# Replacement by Replacement: A Minibinder Against a STAS Domain

Target, a STAS domain-containing protein from Mycobacteriaceae (possibly one domain of a longer chain): MTTPLTVQTRREEDTVVLEAVGEIDASNVSRFAEALDTATSQATDKLVVDLSAVEYLDSAAINVLVPHAESLHIVANPLLLRAFQVSGLAALARIDEAARDGNH

Starting binder, an 82-residue minibinder: MSLKEELEELAEELRDLERELRERASGRQAAFIFNQMGFVFSYIRSVRDDVNERDIRILRRLVAGAKRTGRETLREVERERQ

Structure prediction before any mutation:
Amino acid sequence: MTTPLTVQTRREEDTVVLEAVGEIDASNVSRFAEALDTATSQATDKLVVDLSAVEYLDSAAINVLVPHAESLHIVANPLLLRAFQVSGLAALARIDEAARDGNH
Amino acid sequence: MSLKEELEELAEELRDLERELRERASGRQAAFIFNQMGFVFSYIRSVRDDVNERDIRILRRLVAGAKRTGRETLREVERERQ
Repeated sequence: MTTPLTVQTRREEDTVVLEAVGEIDASNVSRFAEALDTATSQATDKLVVDLSAVEYLDSAAINVLVPHAESLHIVANPLLLRAFQVSGLAALARIDEAARDGNH
Repeated sequence: MSLKEELEELAEELRDLERELRERASGRQAAFIFNQMGFVFSYIRSVRDDVNERDIRILRRLVAGAKRTGRETLREVERERQ
């Protein structure tokens, strides 16, 4: 039983970006962990982890992120901010809220 | 049922699971599920004063996941006693 998740890594100039789309839970967290390990090894500075399109994560996902926290810049779906605060991840990683601006 | 009442029911479900785990599993056997449950309890505590529909929807999923993991942990404990 596997929750839907798409993970891919790309490079924007000198920055490595790991992008996740969907939901991260115990059923798919190993795929996320593998991608995170790989992307971390490719980054020379901080790794950008783009979670703006992730609508759910649990403690399994948090536990995968924590060992890397000091090297991460997380762009978070606002839905995830409470989870990052209560888990303590927000004290370890740089976390920015994804923008939800409308057009002018 | 109000959102606060549902929140408290979810908390009670977790407390019931915690009690069963503490009665039947060692701290080492249940370390993973206790970490998972600790996160969910912290979430509940953080929203207790201003819970909304989205919080409840997320918490239902978190509690269901914890219960599934807890049952698997208890099955593993029983298998290890063979």

The structures and the direction of every change in binding were computed, and no measurement has confirmed them.

The binder met the target through its second and third helices. On the target, the site combined loop residues Glu23, Tyr56 and Asp58 with helix residues Ser59, Asn63, Leu79, Arg82, Ala83, Val86 and Ser87. It therefore offered a greasy patch, an acidic spot at Glu23 and a positive charge at Arg82.

In the starting model, the binder's Phe39 lay against Asp58, Ser59, Ala83, Val86 and Ser87, with Asn35 hydrogen-bonded to Asn63 nearby. Tyr43 and Val47 rested on Arg82, and Asp55 formed a salt bridge with it. On the third helix, Arg54 touched Leu79, Ile58 and Leu62 covered Tyr56, and Arg61 paired with Glu23.

Each trial below altered the parent, meaning the best design so far. A variant became the new parent only if it ranked higher.

## Trial 1: arginine 61 to lysine

The replacement was arginine 61 to lysine, on the third helix. The variant ranked far lower than the parent, which was kept. In the parent, Arg61 formed a salt bridge with the target's Glu23 and lay against Tyr56. For the variant, the calculation gave no trustworthy placement, so no new contacts could be read. Lysine is also positively charged, so the lost contacts alone do not explain so large a drop.

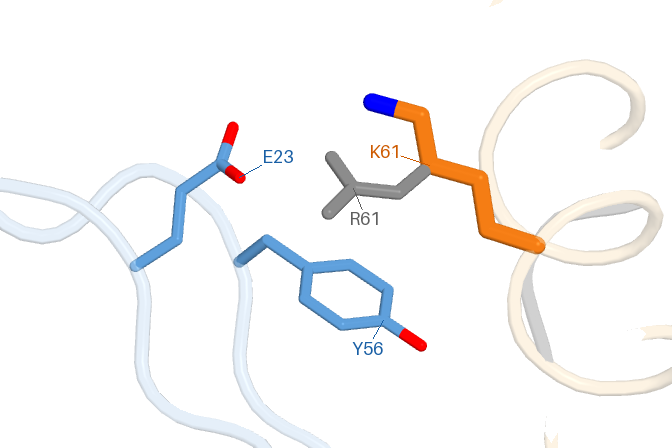
Arginine 61 (gray) to lysine (orange), laid onto the earlier design's pose, with target residues Glu23 and Tyr56 in blue. Each close-up shows one of several predicted models, with close polar atoms joined by dashes; the discussion ignores those that don't recur across predictions.

## Trial 2: phenylalanine 39 to leucine, serine 46 to phenylalanine, leucine 62 to histidine

Three replacements were made together: phenylalanine 39 to leucine, serine 46 to phenylalanine and leucine 62 to histidine. The set was strongly disfavored by the calculation, and the parent stayed. Phe39 had filled the patch around Ala83 and Val86, Ser46 had only grazed Arg82 and Val86, and Leu62 had covered Tyr56 and Asp58. None of these contacts could be traced in the variant, whose position on the target was unresolved. Polar histidine may suit the greasy surface of Tyr56 less well than leucine, but the trial cannot divide the blame.

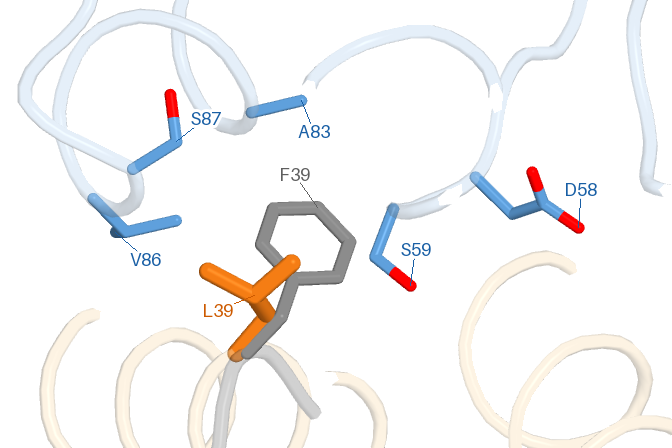
Phenylalanine 39 to leucine, laid onto the earlier design's pose, with target residues Asp58, Ser59, Ala83, Val86 and Ser87.

## Trial 3: phenylalanine 39 to leucine

Here phenylalanine 39 to leucine was made alone. It was expected to hurt binding badly, and the parent was unchanged. The parent's Phe39 touched Asp58, Ser59, Ala83, Val86 and Ser87; with leucine, the model no longer settled on a reliable arrangement. Both side chains are greasy, but leucine is smaller and lacks the flat aromatic ring, which is probably what this patch missed.

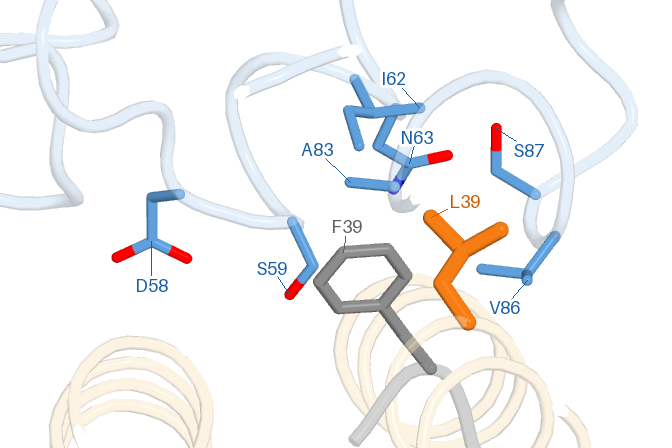
Phenylalanine 39 to leucine, with target residues Asp58, Ser59, Ile62, Asn63, Ala83, Val86 and Ser87.

## Trial 4: phenylalanine 39 to tryptophan, tyrosine 43 to methionine, arginine 61 to glutamate

This trial combined phenylalanine 39 to tryptophan, tyrosine 43 to methionine and arginine 61 to glutamate. The triple variant was predicted to bind much worse, so the parent remained. The parent had Phe39 in the greasy patch, Tyr43 against Arg82 and Arg61 paired with Glu23; no dependable contacts replaced them. Glutamate at 61 would set a negative charge facing the target's negative Glu23, a likely source of repulsion. The separate effects of tryptophan and methionine remained unknown.

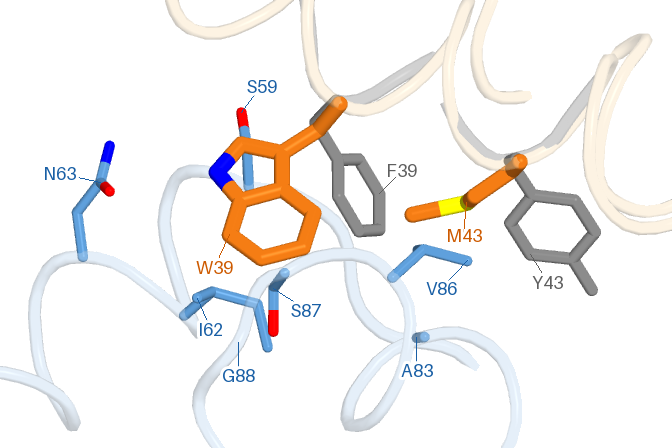
Phenylalanine 39 to tryptophan and tyrosine 43 to methionine, laid onto the earlier design's pose, with target residues Ser59, Ile62, Asn63, Ala83, Val86, Ser87 and Gly88.

## Trial 5: glutamate 6 to glutamine

The replacement was glutamate 6 to glutamine, on the first helix. It made essentially no difference to the ranking, and the parent was retained. Neither side chain had a lasting contact with the target. Removing a negative charge this far from the interface probably had little to act on.

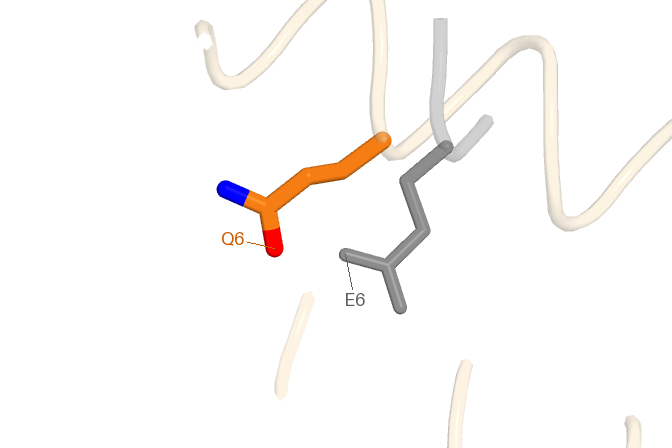
Glutamate 6 to glutamine, with no target residue close enough to be drawn.

## Trial 6: asparagine 35 to glycine

Asparagine 35, on the second helix, was changed to glycine. The modelled interaction became far weaker, and the parent stood. Asn35 had held a hydrogen bond to the target's Asn63, whereas the glycine variant could not be placed with any certainty. Glycine has no side chain, so both the polarity and the bulk of asparagine were lost, which may account for the fall.

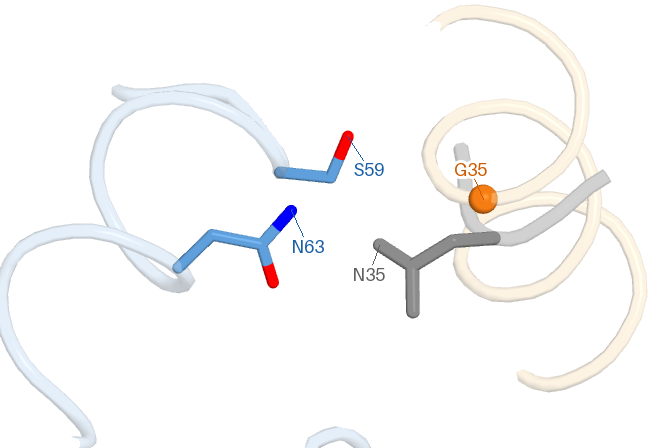
Asparagine 35 to glycine, with target residues Ser59 and Asn63.

## Trial 7: asparagine 35 to serine, aspartate 55 to glutamate, arginine 61 to tyrosine

Asparagine 35 to serine, aspartate 55 to glutamate and arginine 61 to tyrosine were introduced together. The combination ranked far below the parent, which was kept. It disturbed the hydrogen bond to Asn63, the salt bridge from Asp55 to Arg82 and the one from Arg61 to Glu23, and no believable interface emerged in their place. Tyrosine cannot supply the positive charge that Glu23 had faced, a plausible contributor, though the trial did not separate it from the other two changes.

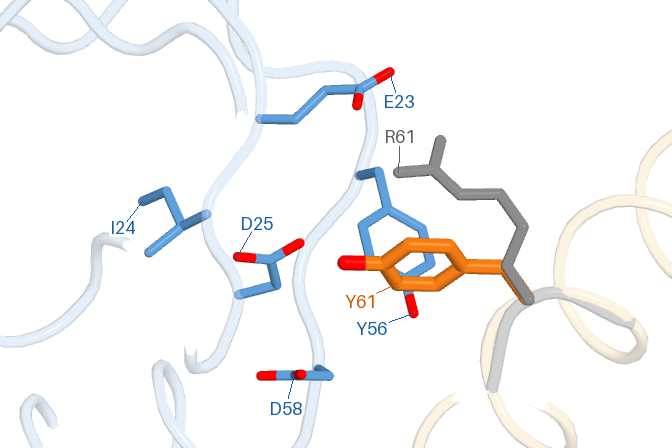
Arginine 61 to tyrosine, laid onto the earlier design's pose, with target residues Glu23, Ile24, Asp25, Tyr56 and Asp58.

## Trial 8: phenylalanine 39 to tyrosine

Phenylalanine 39 was replaced by tyrosine. The calculation scarcely distinguished the variant from the parent, so the parent was not replaced. Tyr39 still lay against Asp58, Ser59, Ala83 and Val86, giving up only the contact with Ser87. Tyrosine keeps the aromatic ring and adds a hydroxyl group, so the ring was probably what preserved the fit.

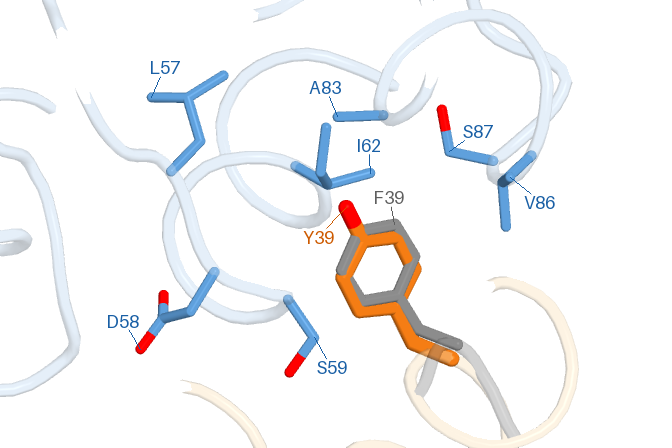
Phenylalanine 39 to tyrosine, with target residues Leu57, Asp58, Ser59, Ile62, Ala83, Val86 and Ser87.

## Trial 9: arginine 61 to tyrosine

Arginine 61 to tyrosine was now tried alone. It was predicted to bind much worse, and the parent held its place. Arg61 had bridged to Glu23 and rested on Tyr56; the tyrosine variant gave no reliable view of the interface. An aromatic side chain might have suited Tyr56, but it carries no positive charge to answer Glu23, which is the likelier problem.

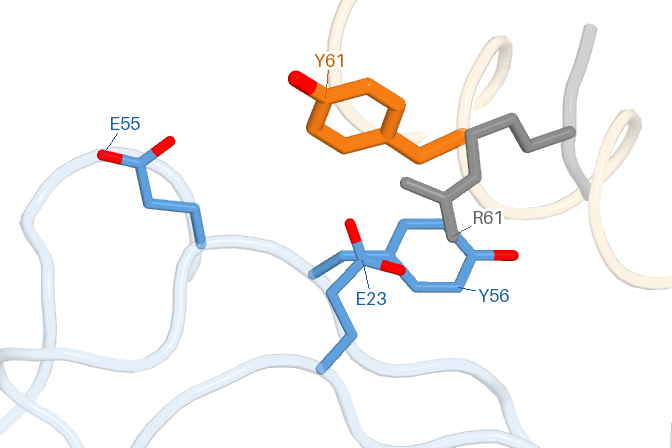
Arginine 61 to tyrosine, with target residues Glu23, Glu55 and Tyr56.

## Trial 10: valine 47 to alanine

The replacement was valine 47 to alanine, on the second helix. The variant ranked higher and became the new parent, carrying alanine 47 forward. Ala47 still touched Arg82, as Val47 had. Its neighbors gained more: Ser46 formed a hydrogen bond to Arg82 and lay against it, and Phe39 reached Ile62. The smaller side chain may have left room for the two surfaces to settle closer together.

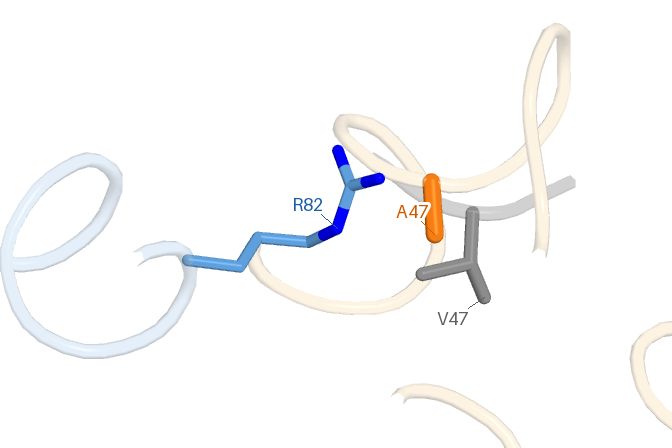
Valine 47 to alanine, with target residue Arg82.

## Trial 11: serine 42 to isoleucine, serine 46 to tryptophan, alanine 47 to glutamine

Serine 42 to isoleucine, serine 46 to tryptophan and alanine 47 to glutamine were made together. The set was expected to hurt binding severely, and the parent with alanine 47 was kept. In that parent, Ser42 just reached Val86, Ser46 hydrogen-bonded to Arg82 through both backbone and side chain, and Ala47 sat against the same arginine. The variant's interface could not be resolved. All three new side chains are larger, so crowding near Arg82 is a reasonable suspicion, but no single replacement can be blamed.

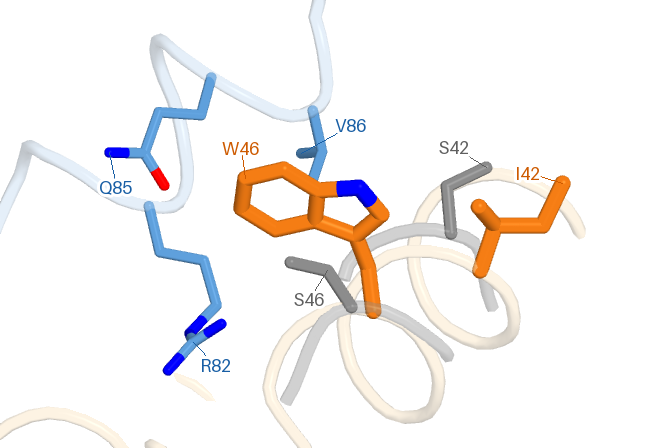
Serine 46 to tryptophan and serine 42 to isoleucine, laid onto the earlier design's pose, with target residues Arg82, Gln85 and Val86.

## Trial 12: phenylalanine 39 to leucine

Phenylalanine 39 to leucine was repeated in the parent carrying alanine 47. Again the variant fell far below its parent, which was retained. Phe39 now touched Ser59, Ile62, Ala83 and Val86, and leucine again left the binder without a trustworthy position. The added neighbor, Ile62, did not make leucine acceptable, consistent with a need for an aromatic ring.

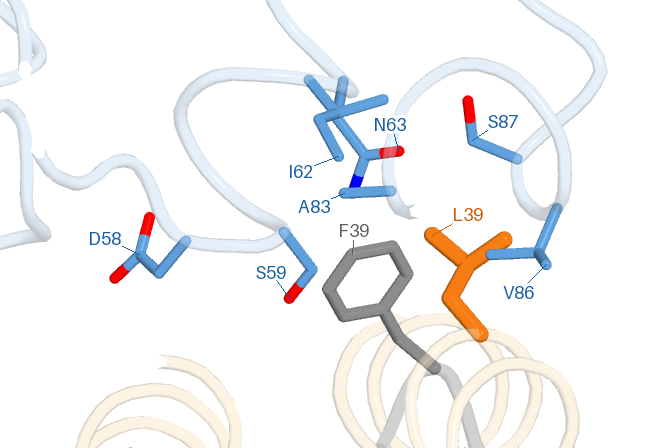
Phenylalanine 39 to leucine, with target residues Asp58, Ser59, Ile62, Asn63, Ala83, Val86 and Ser87.

## Trial 13: serine 42 to alanine, serine 46 to aspartate, glutamate 53 to arginine

This trial joined serine 42 to alanine, serine 46 to aspartate and glutamate 53 to arginine. The calculation favored the combination, which became the parent with all three replacements aboard. Position 42 still just grazed Val86, and position 53 had no lasting target contact before or after. The visible change was at 46: aspartate kept the backbone hydrogen bond to Arg82, added a salt bridge with it and touched Val86. Opposite charges make Asp46 a natural candidate for the gain, but the three effects were not separated.

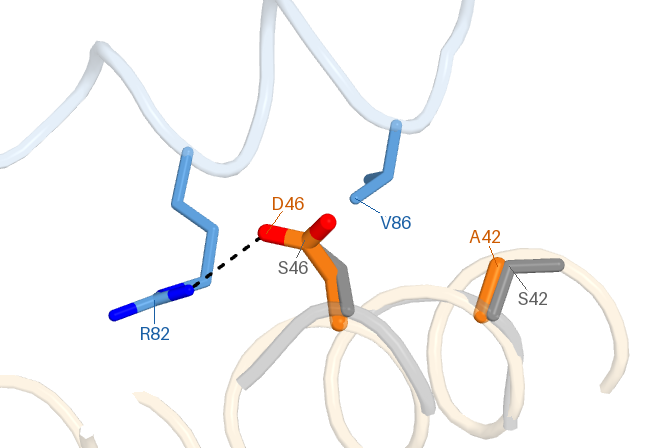
Serine 46 to aspartate and serine 42 to alanine, with target residues Arg82 and Val86.

## Trial 14: phenylalanine 39 to leucine

Phenylalanine 39 to leucine was tested in the new parent. The predicted interaction was much weaker, and the parent remained. Phe39 now touched Asp58, Ser59, Ile62, Ala83, Val86 and Ser87, yet with leucine the model lost its hold on the binding arrangement. The improved surroundings did not compensate for what was probably the loss of the aromatic ring.

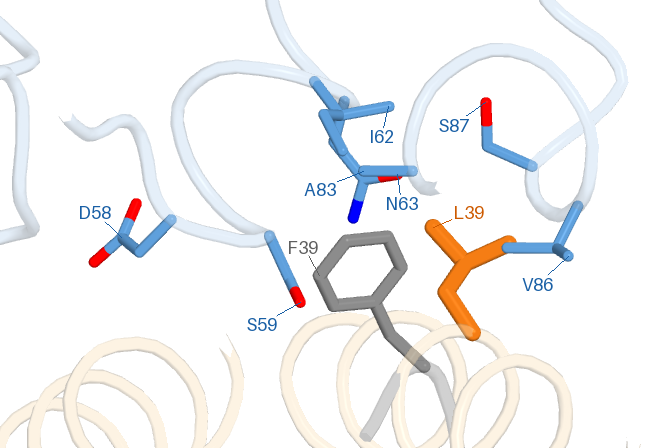
Phenylalanine 39 to leucine, with target residues Asp58, Ser59, Ile62, Asn63, Ala83, Val86 and Ser87.

## Trial 15: arginine 61 to lysine

Arginine 61 to lysine was made in the same parent. This time the two designs ranked about level, and arginine was kept. Lys61 preserved both the salt bridge with Glu23 and the contact with Tyr56, as its positive charge would allow. The same replacement had ranked far lower in the starting design; the contacts do not show why the later background tolerated it.

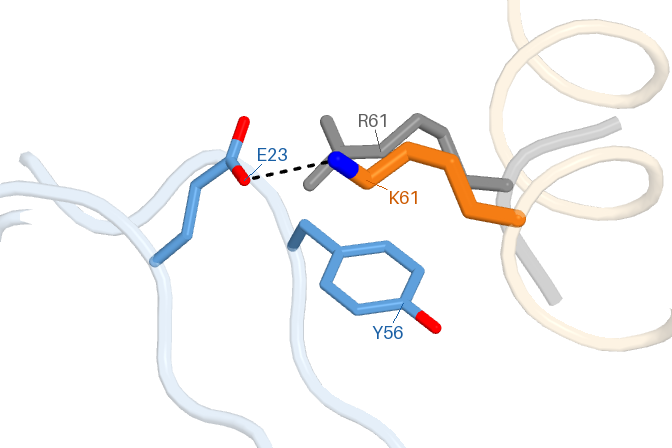
Arginine 61 to lysine, with target residues Glu23 and Tyr56.

## Trial 16: arginine 54 to aspartate

Arginine 54, on the third helix, was changed to aspartate. The variant was predicted to bind better and became the parent, with aspartate 54 added to the earlier replacements. Both side chains touched the target's Leu79, so that contact does not explain the gain. Exchanging a positive charge for a negative one may suit a region that includes the positive Arg82, although no direct pairing between the two was seen.

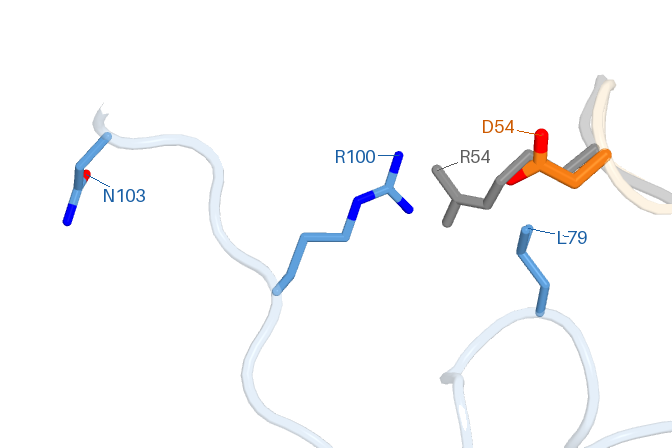
Arginine 54 to aspartate, with target residues Leu79, Arg100 and Asn103.

## Trial 17: arginine 61 to lysine

Arginine 61 to lysine was examined once more, now beside aspartate 54. It brought no appreciable change, and the parent kept its arginine. The salt bridge with Glu23 and the contact with Tyr56 both persisted. A positive charge again seemed to be enough here.

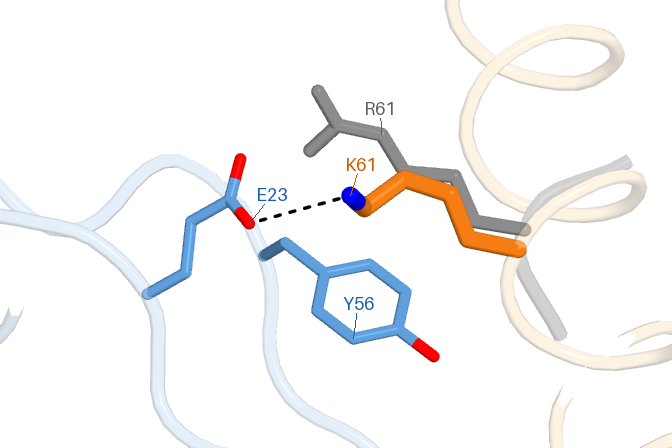
Arginine 61 to lysine, with target residues Glu23 and Tyr56.

## Trial 18: asparagine 35 to aspartate

Asparagine 35 was changed to aspartate. The variant ranked on a par with the parent, which was not displaced. Asn35's hydrogen bond to Asn63 gave way to a marginal contact, yet the predicted binding held. Aspartate is close to asparagine in size and still polar, which may be why it was tolerated where glycine, in the starting design, was not.

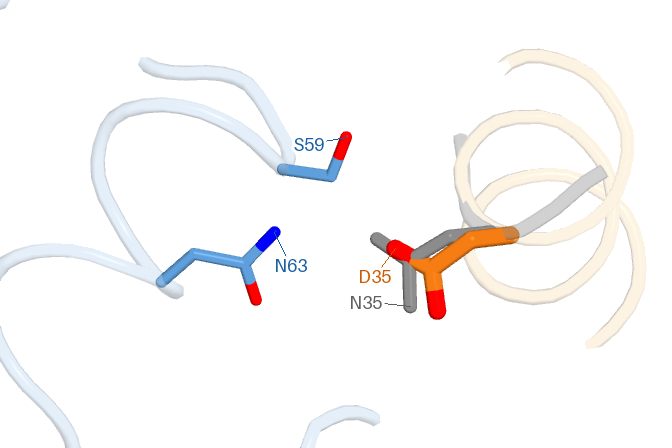
Asparagine 35 to aspartate, with target residues Ser59 and Asn63.

## Trial 19: alanine 47 to valine

Alanine 47 was turned back to valine. The variant ranked lower, and the parent with alanine was kept. Val47 still touched Arg82, but Phe39 lost Ile62, and Asp46 lost its backbone hydrogen bond to Arg82 and its close packing there. This mirrored the earlier change from valine to alanine, and the extra bulk probably held the neighbors back.

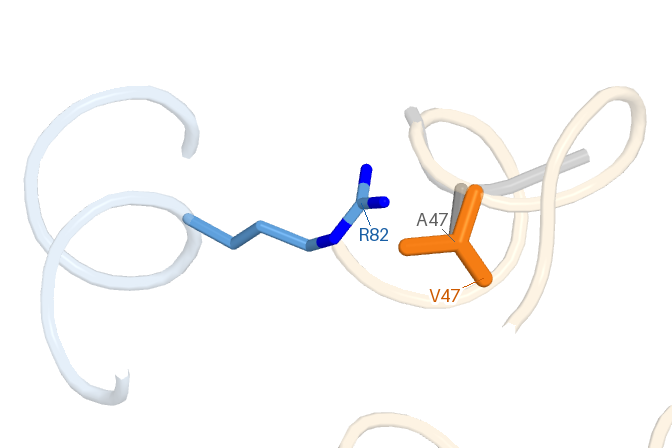
Alanine 47 to valine, with target residue Arg82.

## The best design

The best design overall was the variant from trial 16. It differed from the start by alanine 42, aspartate 46, alanine 47, arginine 53 and aspartate 54, and was predicted to bind far better than the starting binder.

Final binder: MSLKEELEELAEELRDLERELRERASGRQAAFIFNQMGFVFAYIRDARDDVNRDDIRILRRLVAGAKRTGRETLREVERERQ

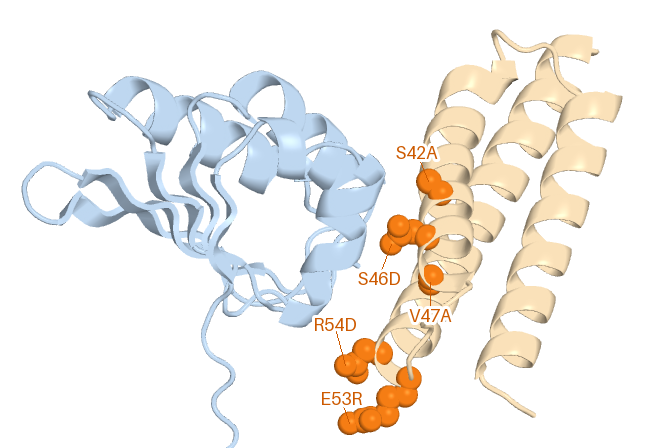
The whole final complex, with the target in pale blue, the binder in pale orange and the side chains that differ from the start as orange spheres.

## What this target wants from a binder

The predictions favor an aromatic side chain at binder position 39, set into the patch formed by Asp58, Ser59, Ile62, Ala83, Val86 and Ser87. Phenylalanine and tyrosine ranked alike, while leucine failed in every parent tried. Tryptophan was never tested alone.

Around the target's Arg82, they favor negative charge and little bulk. Asp46, Asp50 and Asp55 all formed salt bridges with it in the final model, though Asp46 arrived with other replacements and Asp50 was never varied. Position 47 is best kept small: alanine outranked valine in both directions. Aspartate also outranked arginine at 54, for reasons the contacts leave open.

Position 61 calls for a positive charge facing Glu23. Arginine was the safer choice, since lysine matched it only in the later parents; tyrosine is best avoided, and glutamate looks unpromising, though it was tried only in company. Position 35 seems to need a polar side chain of moderate size, asparagine or aspartate, rather than glycine.

Ile58 and Leu62 supplied greasy cover for Tyr56, and Tyr43 lay against Arg82 and Ala83. These are sensible to keep, but their own contributions were never isolated.